# Designing a nanobody against Immunity protein 30

The target is Immunity protein 30 of a polymorphic toxin system from Bacillaceae.

Target sequence: MKKTNLAKLISNGDFEEARVIKHEMDMDEFANEIMVIAFEEKDISVYTFIYYLLSSEEDSRLHRIACNLMCHVFKDYKGAYKSGLFHTRRAIELSPNYLAYREMLLFFGSIPNKLISNQELKEVCAFILSKDPNNEAVKAFQSFKSHKV

Starting nanobody, numbered sequentially: QVQLVETGGGLVQAGGSLRLSCAASGRISLRDSVAWFRQAPGTEREFVALIASDNSTKYADSVKGRFVISRDNDKNMAYLQMNSLKSEDTAIYYCGATFFQNLIFALDSWDMIYWGQGTQVTVSS

Predicted structure:
């Protein structure tokens, strides 16, 4: 019932009522429900709702959701990857020692758009490895890059 | 309704083996990315194994060489063969499915679109 009601509220633009429902959910449950709604409905209003939430109380986990929406659900919109990158950088600023957000920057090194310089990608990898020497995301990224000419 | 259903969990002695299965129904296709996660009481859900659309695989360091992920696209099934089980492998195991690309860099439970309800694996010493 909550899941169906949340999707309808978002699609109708009833964002304040949708926010009330969000407060009844833990953040992991909310993140999952948002991604399900976005993938099934393909409705850009889901991104707008997340930004409505961000405008009230900024949270690095809401930025993670916004990035996933733009980079994986709405990636064909002009500017979607740039929007995702903005959200990733804000998540890092809010939680600078949480390596998973820095690992998200490596995704932007795997797309054909050149949104992050190779120098910045090198620095991100070095920082991650300084905290987690066996980091799997860095290993995968470095393997990916070694197969490029 | 679209569902993933895990089976194959149970109680096993340390050093033993189990094979978990993940069945997808409805419009869920396991031809894209499928992953297994696990969660022990009082911990965060953690990544175990991934099989991508091109059949490339990735494993958490804690399970490499012991666990094997696979799938059967004709049956819309995915599997986790778990060998040389340790008490530390005791957890609820979840199957997840997603269409996200390039997950090999930063796989997180938030990247999964659909989840099963989980199956308990208990490894006794």
């Amino acid at each position: 019932m909550k899941k169906t009601n949340l999707a309808k509220l978002i699609s109708n633009g009833d964002f304040e009522e949708a926010r009330v429902i969000k407060h009844e959910m833990d953040m992991d449950e909310f993140a999952n429900e948002i991604m399900v709604i976005a993938f099934e409905e393909k409705d850009i209003s889901v991104y707008t709702f997340i930004y409505y939430l961000l405008s009230s109380e900024e949270d690095s986990r809401l930025h993670r959701i916004a990035c996933n929406l733009m980079c994986h659900v709405f990636k064909d919109y002009k500017g979607a990857y740039k929007s995702g990158l903005f959200h990733t950088r804000r998540a890092i600023e809010l939680s600078p020692n949480y390596l998973a957000y820095r690992e998200m920057l490596l995704f932007f090194g795997s797309i054909p758009n050149k949104l992050i310089s190779n120098q910045e990608l090198k620095e991100v990898c070095a920082f991650i490895l300084s905290k987690d020497p066996n980091n799997e995301a860095v290993k995968a990224f470095q393997s990916f890059k070694s197969h490029k000419v | 309704q679209v569902q993933l259903v895990e089976t194959g969990g149970g109680l096993v002695q340390a050093g033993g083996s189990l094979r978990l299965s993940c069945a997808a129904s409805g419009r869920i296709s396991l031809r894209d990315s499928v992953a297994w996660f696990r969660q022990a009481p009082g911990t965060e859900r953690e990544f175990v194994a991934l099989i991508a659309s091109d059949n490339s695989t990735k494993y958490a360091d804690s399970v490499k060489g012991r666990f094997v992920i696979s799938r059967d696209n004709d049956k819309n099934m995915a599997y986790l063969q778990m060998n040389s089980l340790k008490s530390e492998d005791t957890a609820i195991y979840y199957c997840g499915a997603t269409f996200f690309q390039n997950l090999i860099f930063a796989l997180d439970s938030w990247d999964m679109i659909y989840w099963g309800q989980g199956t308990q694996v208990t490894v006794s010493s």

All structures, and all gains, losses and neutral effects, are computational estimates.

## Trial 1

The F100->T, F105->V, W110->V variant alters the starting binder's CDR3 loop and is predicted to be a far weaker binder. Binder F100 lies against target M35, N68 and H72, and F105 against target S110, A140 and F141. W110 covers a patch including target A31, R64 and I65 and hydrogen-bonds to D28. Shrinking all three aromatics probably removes too much buried surface, though the variant cannot be placed reliably.

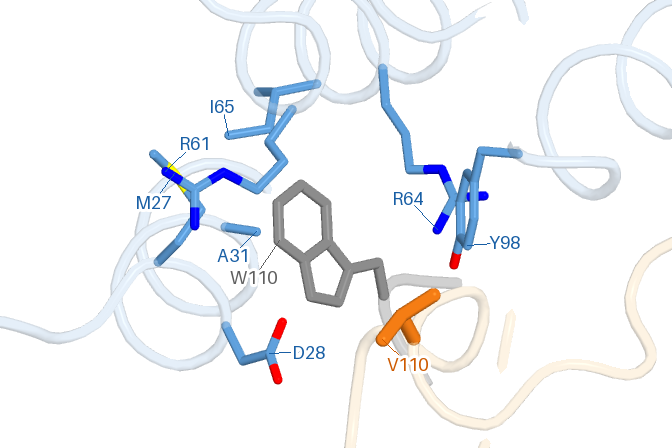
W110->V near target D28, R64 and I65, with the old side chain gray, the new one orange and target residues blue. Here and below, any dashes link polar atoms that lie close in one sampled model; a bond that most other predictions lack is treated as absent in the text.

## Trial 2

The I104->L, F105->I, W110->F variant, also in CDR3, is dropped for worse predicted binding. Binder I104 touches target A140 in the parent. The replacements are all hydrophobic, but two are smaller, and phenylalanine cannot donate tryptophan's hydrogen bond to target D28. With no dependable bound structure, the cause stays uncertain.

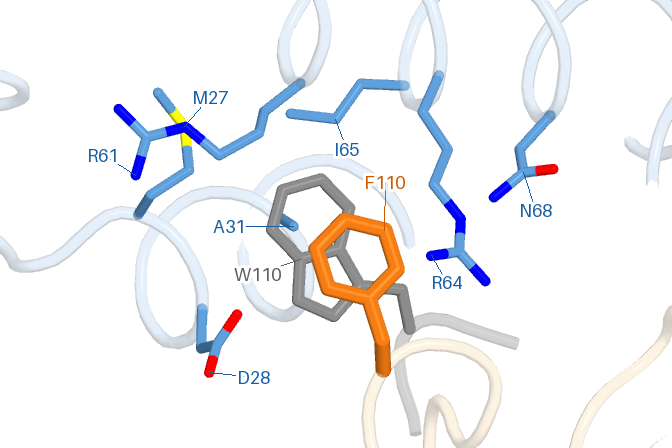
W110->F near target D28, A31 and R64.

## Trial 3

In CDR3, F100->Y and I113->L greatly weaken predicted binding. Binder I113 rests on target M35 and V36 in the parent. Both swaps look conservative, but tyrosine's hydroxyl may fit poorly among target M35, N68 and H72. The variant's placement is too uncertain to tell.

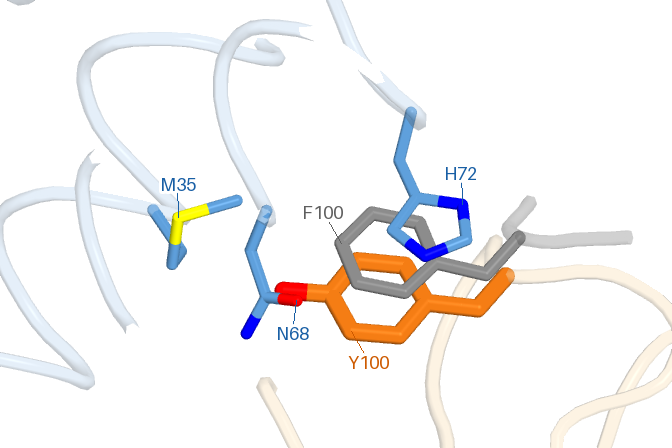
F100->Y near target M35, N68 and H72.

## Trial 4

The F99->R, I104->L, M112->I variant, built from the parent's CDR3, is predicted to be the stronger binder and becomes the new parent. R99 keeps target F39 but gives up H72 and V73, and sits near the like-charged K42. L104 reaches beyond target A140 to L106 and F141, while binder F105 leaves that patch. Where M112 only grazes target N32, I112 forms a backbone hydrogen bond. Better seating of the whole loop may outweigh the charge repulsion.

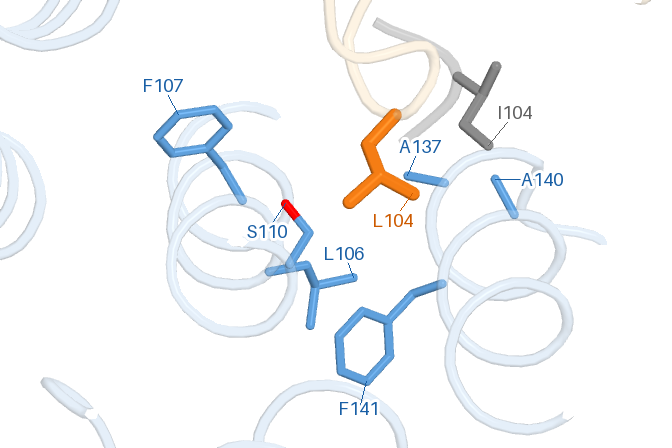
I104->L near target L106, A140 and F141.

## Trial 5

The L104->I, D111->N, I113->L variant in CDR3 is a keeper, with better predicted binding. The restored I104 holds target L106 and F141 but loses A140. D111 only brushes target R64, whereas neutral N111 hydrogen-bonds to target N68. L113 keeps target N32 and F39, releasing M35 and V36. In the framework, binder F47 meets target E136, and binder D61 forms a salt bridge with target K139. The added polar pairs may explain the gain.

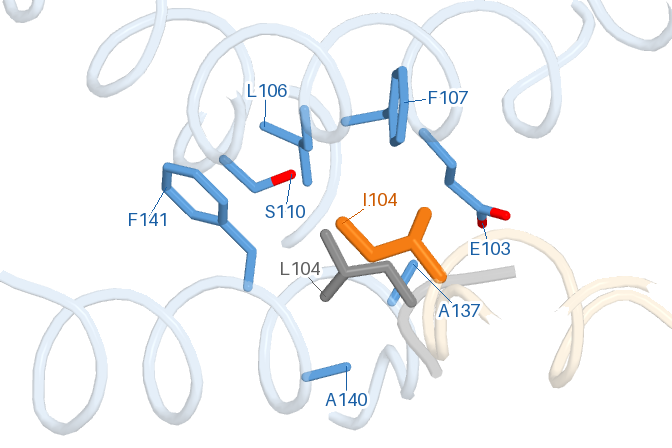
L104->I near target L106, A140 and F141.

## Trial 6

In CDR3, F100->S, L103->Y and I104->Y weaken predicted binding. S100 hydrogen-bonds to target H72 but abandons M35, F39 and N68. Y103 only skims target A140, which L103 lies against. Y104 trades target L106 for S110, A140 and a hydrogen bond to the F141 backbone. The new bonds apparently do not repay the lost hydrophobic cover.

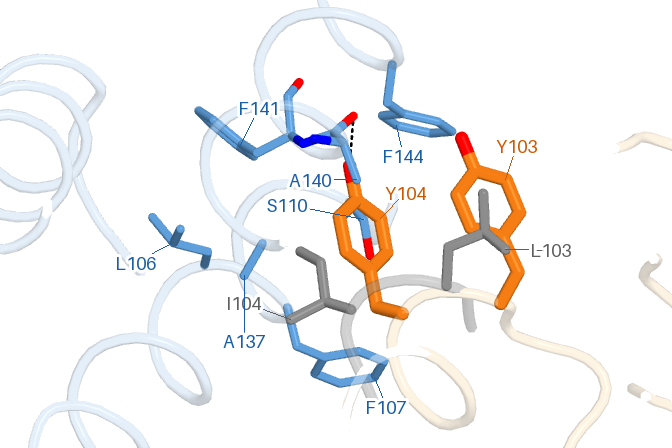
I104->Y and L103->Y near target A140, F141 and F144.

## Trial 7

The K58->Y (CDR2), N102->S (CDR3) variant is predicted to bind more strongly than the parent and replaces it. K58 has no lasting contact, whereas Y58 lays its ring against target A140. The smaller S102 keeps target F107 and adds H72. Either closer fit could account for the improvement.

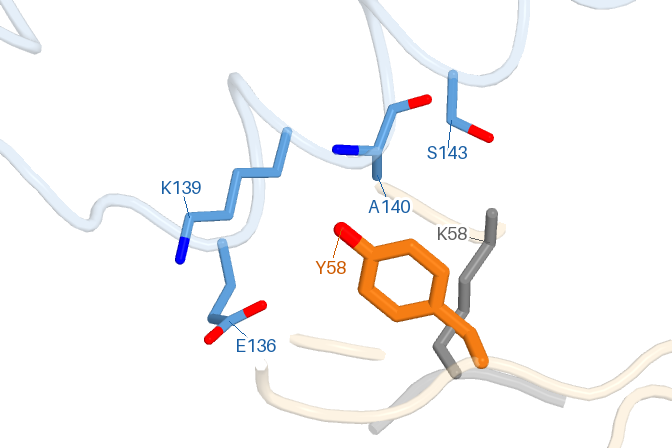
K58->Y near target E136, K139 and A140.

## Trial 8

The L103->P, F105->S variant in CDR3 is carried forward, with better predicted binding. P103 gives up target A140, which binder I104 picks up. S105 exchanges phenylalanine's broad contact with target C67, N68, H72, M104 and F107 for a hydrogen bond to H72. Lost contacts alone would suggest a penalty, so proline may be stiffening the loop, or serine relieving crowding.

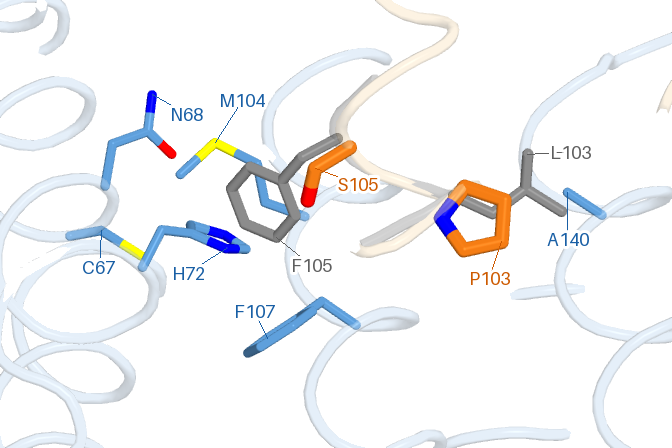
F105->S and L103->P near target H72, F107 and A140.

## Trial 9

In CDR3, R99->S, F100->E and L113->R greatly weaken predicted binding. S99 scarcely reaches target F39, E100 retains only target H72, and R113 loses target V36. Although E100 makes a hydrogen bond, two new charges now face the hydrophobic M35, V36 and F39 surface. They probably shed water there with little compensation.

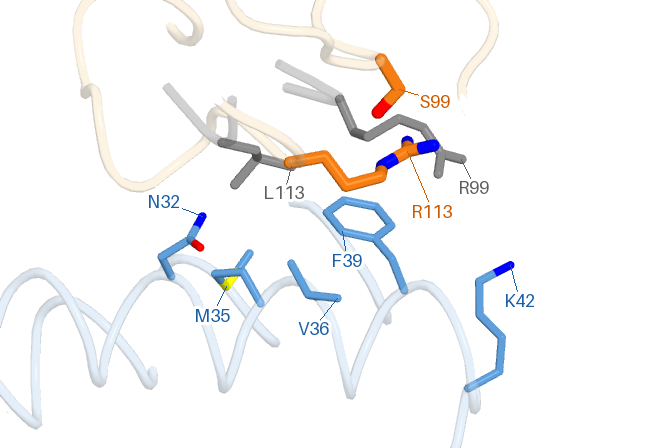
L113->R and R99->S near target V36, F39 and K42.

## Trial 10

The Y58->V (CDR2), L113->I (CDR3) variant is predicted to be a weaker binder than the parent. V58 no longer reaches target A140. I113 shifts from target V36 to M35, and binder I112 loses its backbone hydrogen bond to target N32. Isoleucine branches closer to the backbone than leucine, which may disturb this stretch.

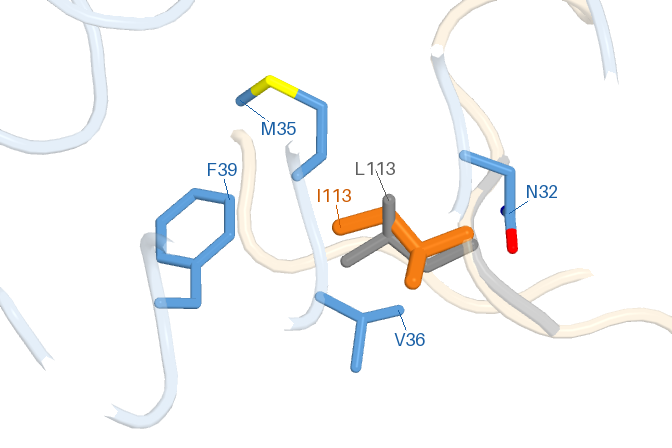
L113->I near target N32, M35, V36 and F39.

## Trial 11

The S102->T, S105->K, D108->Y variant in CDR3 is set aside for worse predicted binding. T102 loses target F107, and K105 takes up that contact in place of the H72 hydrogen bond. Y108 forfeits the salt bridge to target R64 and lies against target E103, L106, F107 and A137. The binder shifts, suggesting that the lost polar pairs help position it.

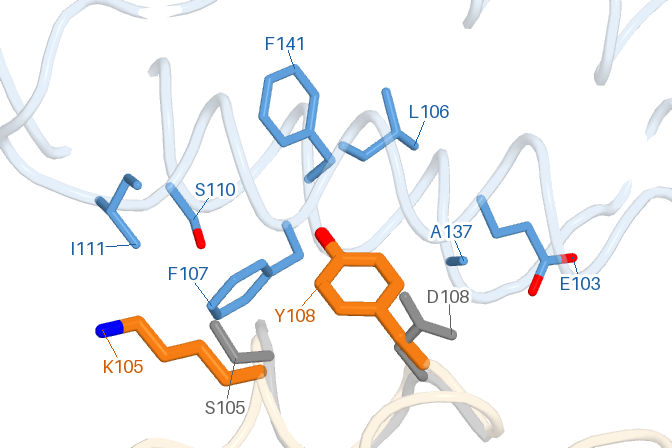
D108->Y and S105->K near target E103, L106 and F107, with the old binder overlaid on the new pose.

## Trial 12

In CDR3, S102->N, L107->P and Y114->E greatly weaken predicted binding. N102 keeps target F107 and adds a hydrogen bond to S110. However, P107 loses target E136 and A137, E114 loses target V36, and the binder moves. Proline may distort the loop here, and glutamate is a poor partner for valine.

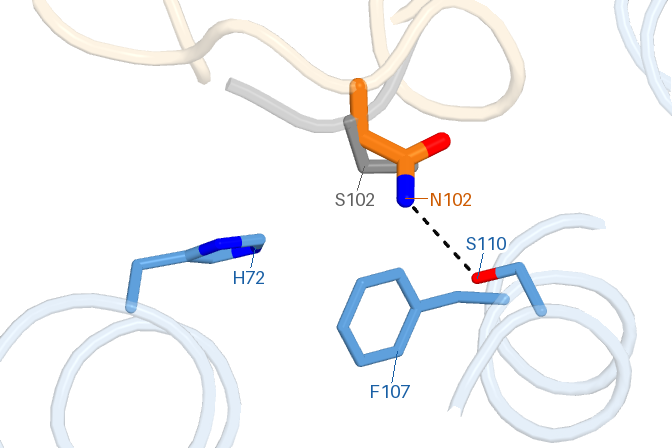
S102->N near target H72, F107 and S110.

## Trial 13

The S102->K, W110->V, Y114->W variant in CDR3 is predicted to be the weaker binder. K102 keeps target F107 and hydrogen-bonds to the S110 backbone, while W114 preserves the target V36 contact. V110 retains only target R64, losing D28, A31 and I65, and binder D108 loses its salt bridge. Valine seems too small for this site.

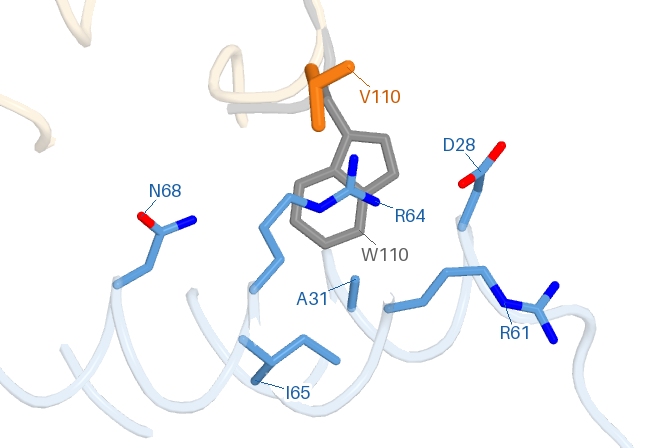
W110->V near target D28, A31, R64 and I65.

## Trial 14

The R99->T, S105->T, L113->I variant in CDR3 is dropped, as it is predicted to bind worse. T99 keeps target F39 and escapes the repulsion from K42, and I113 keeps leucine's partners. T105 still touches target H72 but loses the hydrogen bond, while binder F100 leaves target F39 and N68. Three side chains that branch near the backbone may together strain the loop.

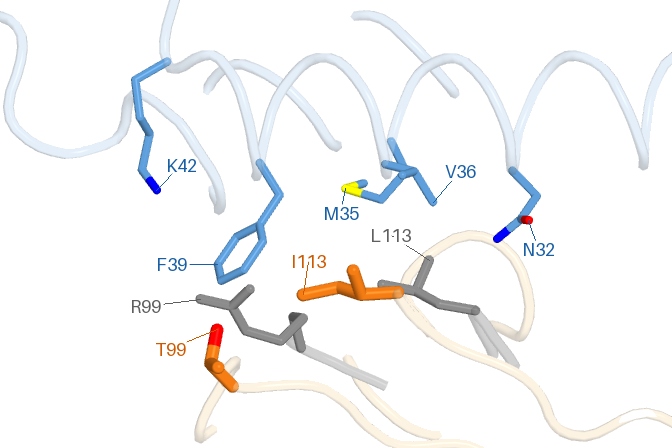
L113->I and R99->T near target V36, F39 and K42.

## Trial 15

Y58->P in CDR2 and W110->Y in CDR3 leave predicted binding about as it is, so the parent stays. P58 loses target A140. Y110 keeps target A31 and R64 but loses I65 and the D28 hydrogen bond. Those lost contacts appear dispensable, at least with an aromatic ring at 110. This also makes L113->I the likelier cause of the decline in trial 10.

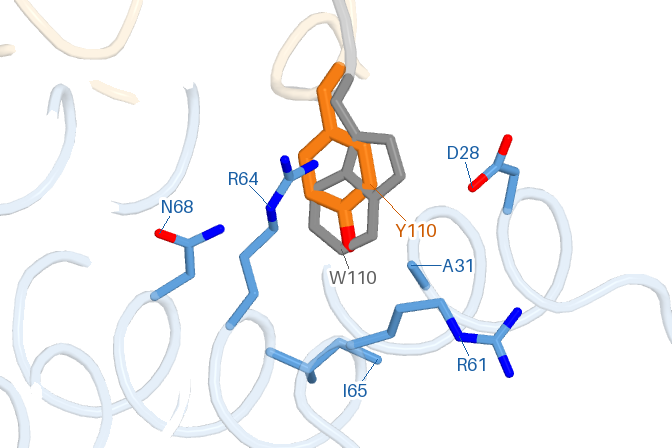
W110->Y near target D28, A31 and R64.

## Trial 16

The N55->G (CDR2), L107->V (CDR3) variant is predicted to be neither stronger nor weaker, and the parent is retained. Neither residue at binder position 55 makes lasting contact with the target. V107 touches target E136 and A137 as leucine does, so a smaller hydrophobic side chain seems sufficient.

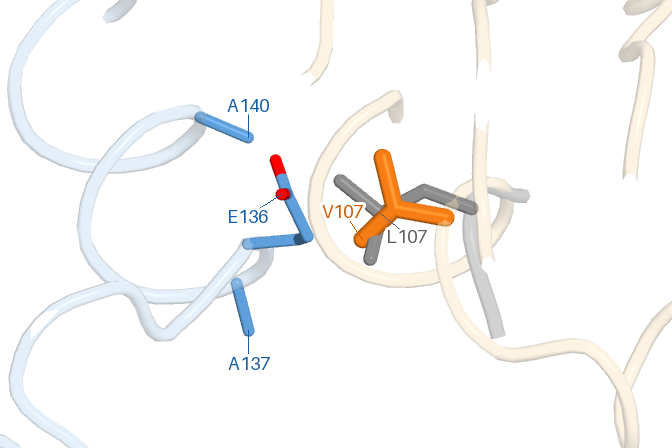
L107->V near target E136, A137 and A140.

## The best design and what the target wants

The best design comes from trial 8 and is predicted to bind far better than the start, with a confidently modelled interface. It carries K58->Y, F99->R, N102->S, L103->P, F105->S, D111->N, M112->I and I113->L.

Final sequence: QVQLVETGGGLVQAGGSLRLSCAASGRISLRDSVAWFRQAPGTEREFVALIASDNSTYYADSVKGRFVISRDNDKNMAYLQMNSLKSEDTAIYYCGATRFQSPISALDSWNILYWGQGTQVTVSS

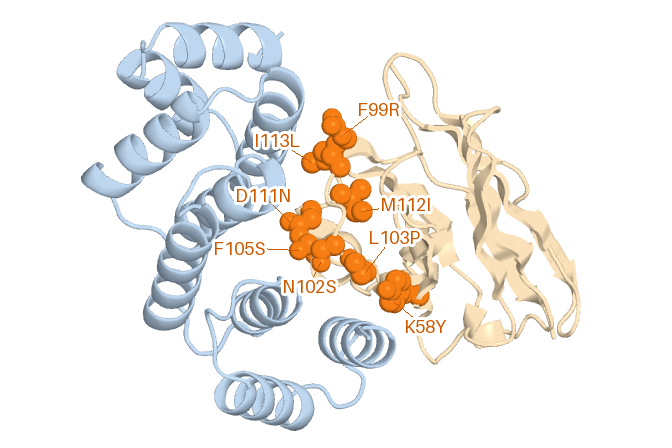
The final complex, with the target pale blue, the binder pale orange and side chains that differ from the start as orange spheres.

CDR3 carries most of the interface. Every trial combines swaps, so preferences at single positions are inferences.

The predictions favor hydrophobic cover for target M35, V36 and F39, supplied by phenylalanine at binder 100, leucine at 113 and an aromatic at 114. They favor tryptophan or tyrosine at 110 against target A31 and R64, isoleucine or leucine at 104 against target L106 and F141, and leucine or valine at 107 against target A137.

Around these, they favor small serines at binder 102 and 105 beside target F107 and H72, D108 opposite target R64, N111 opposite target N68, and backbone hydrogen bonds from 112 and 113 to target N32. Binder positions 55 and 58 appear tolerant.

The predictions argue against replacing F100, shrinking 110 to valine, putting proline at 107, or adding charge at 100, 113 or 114. An extra hydrogen bond seldom appears to make up for lost hydrophobic contact at these positions.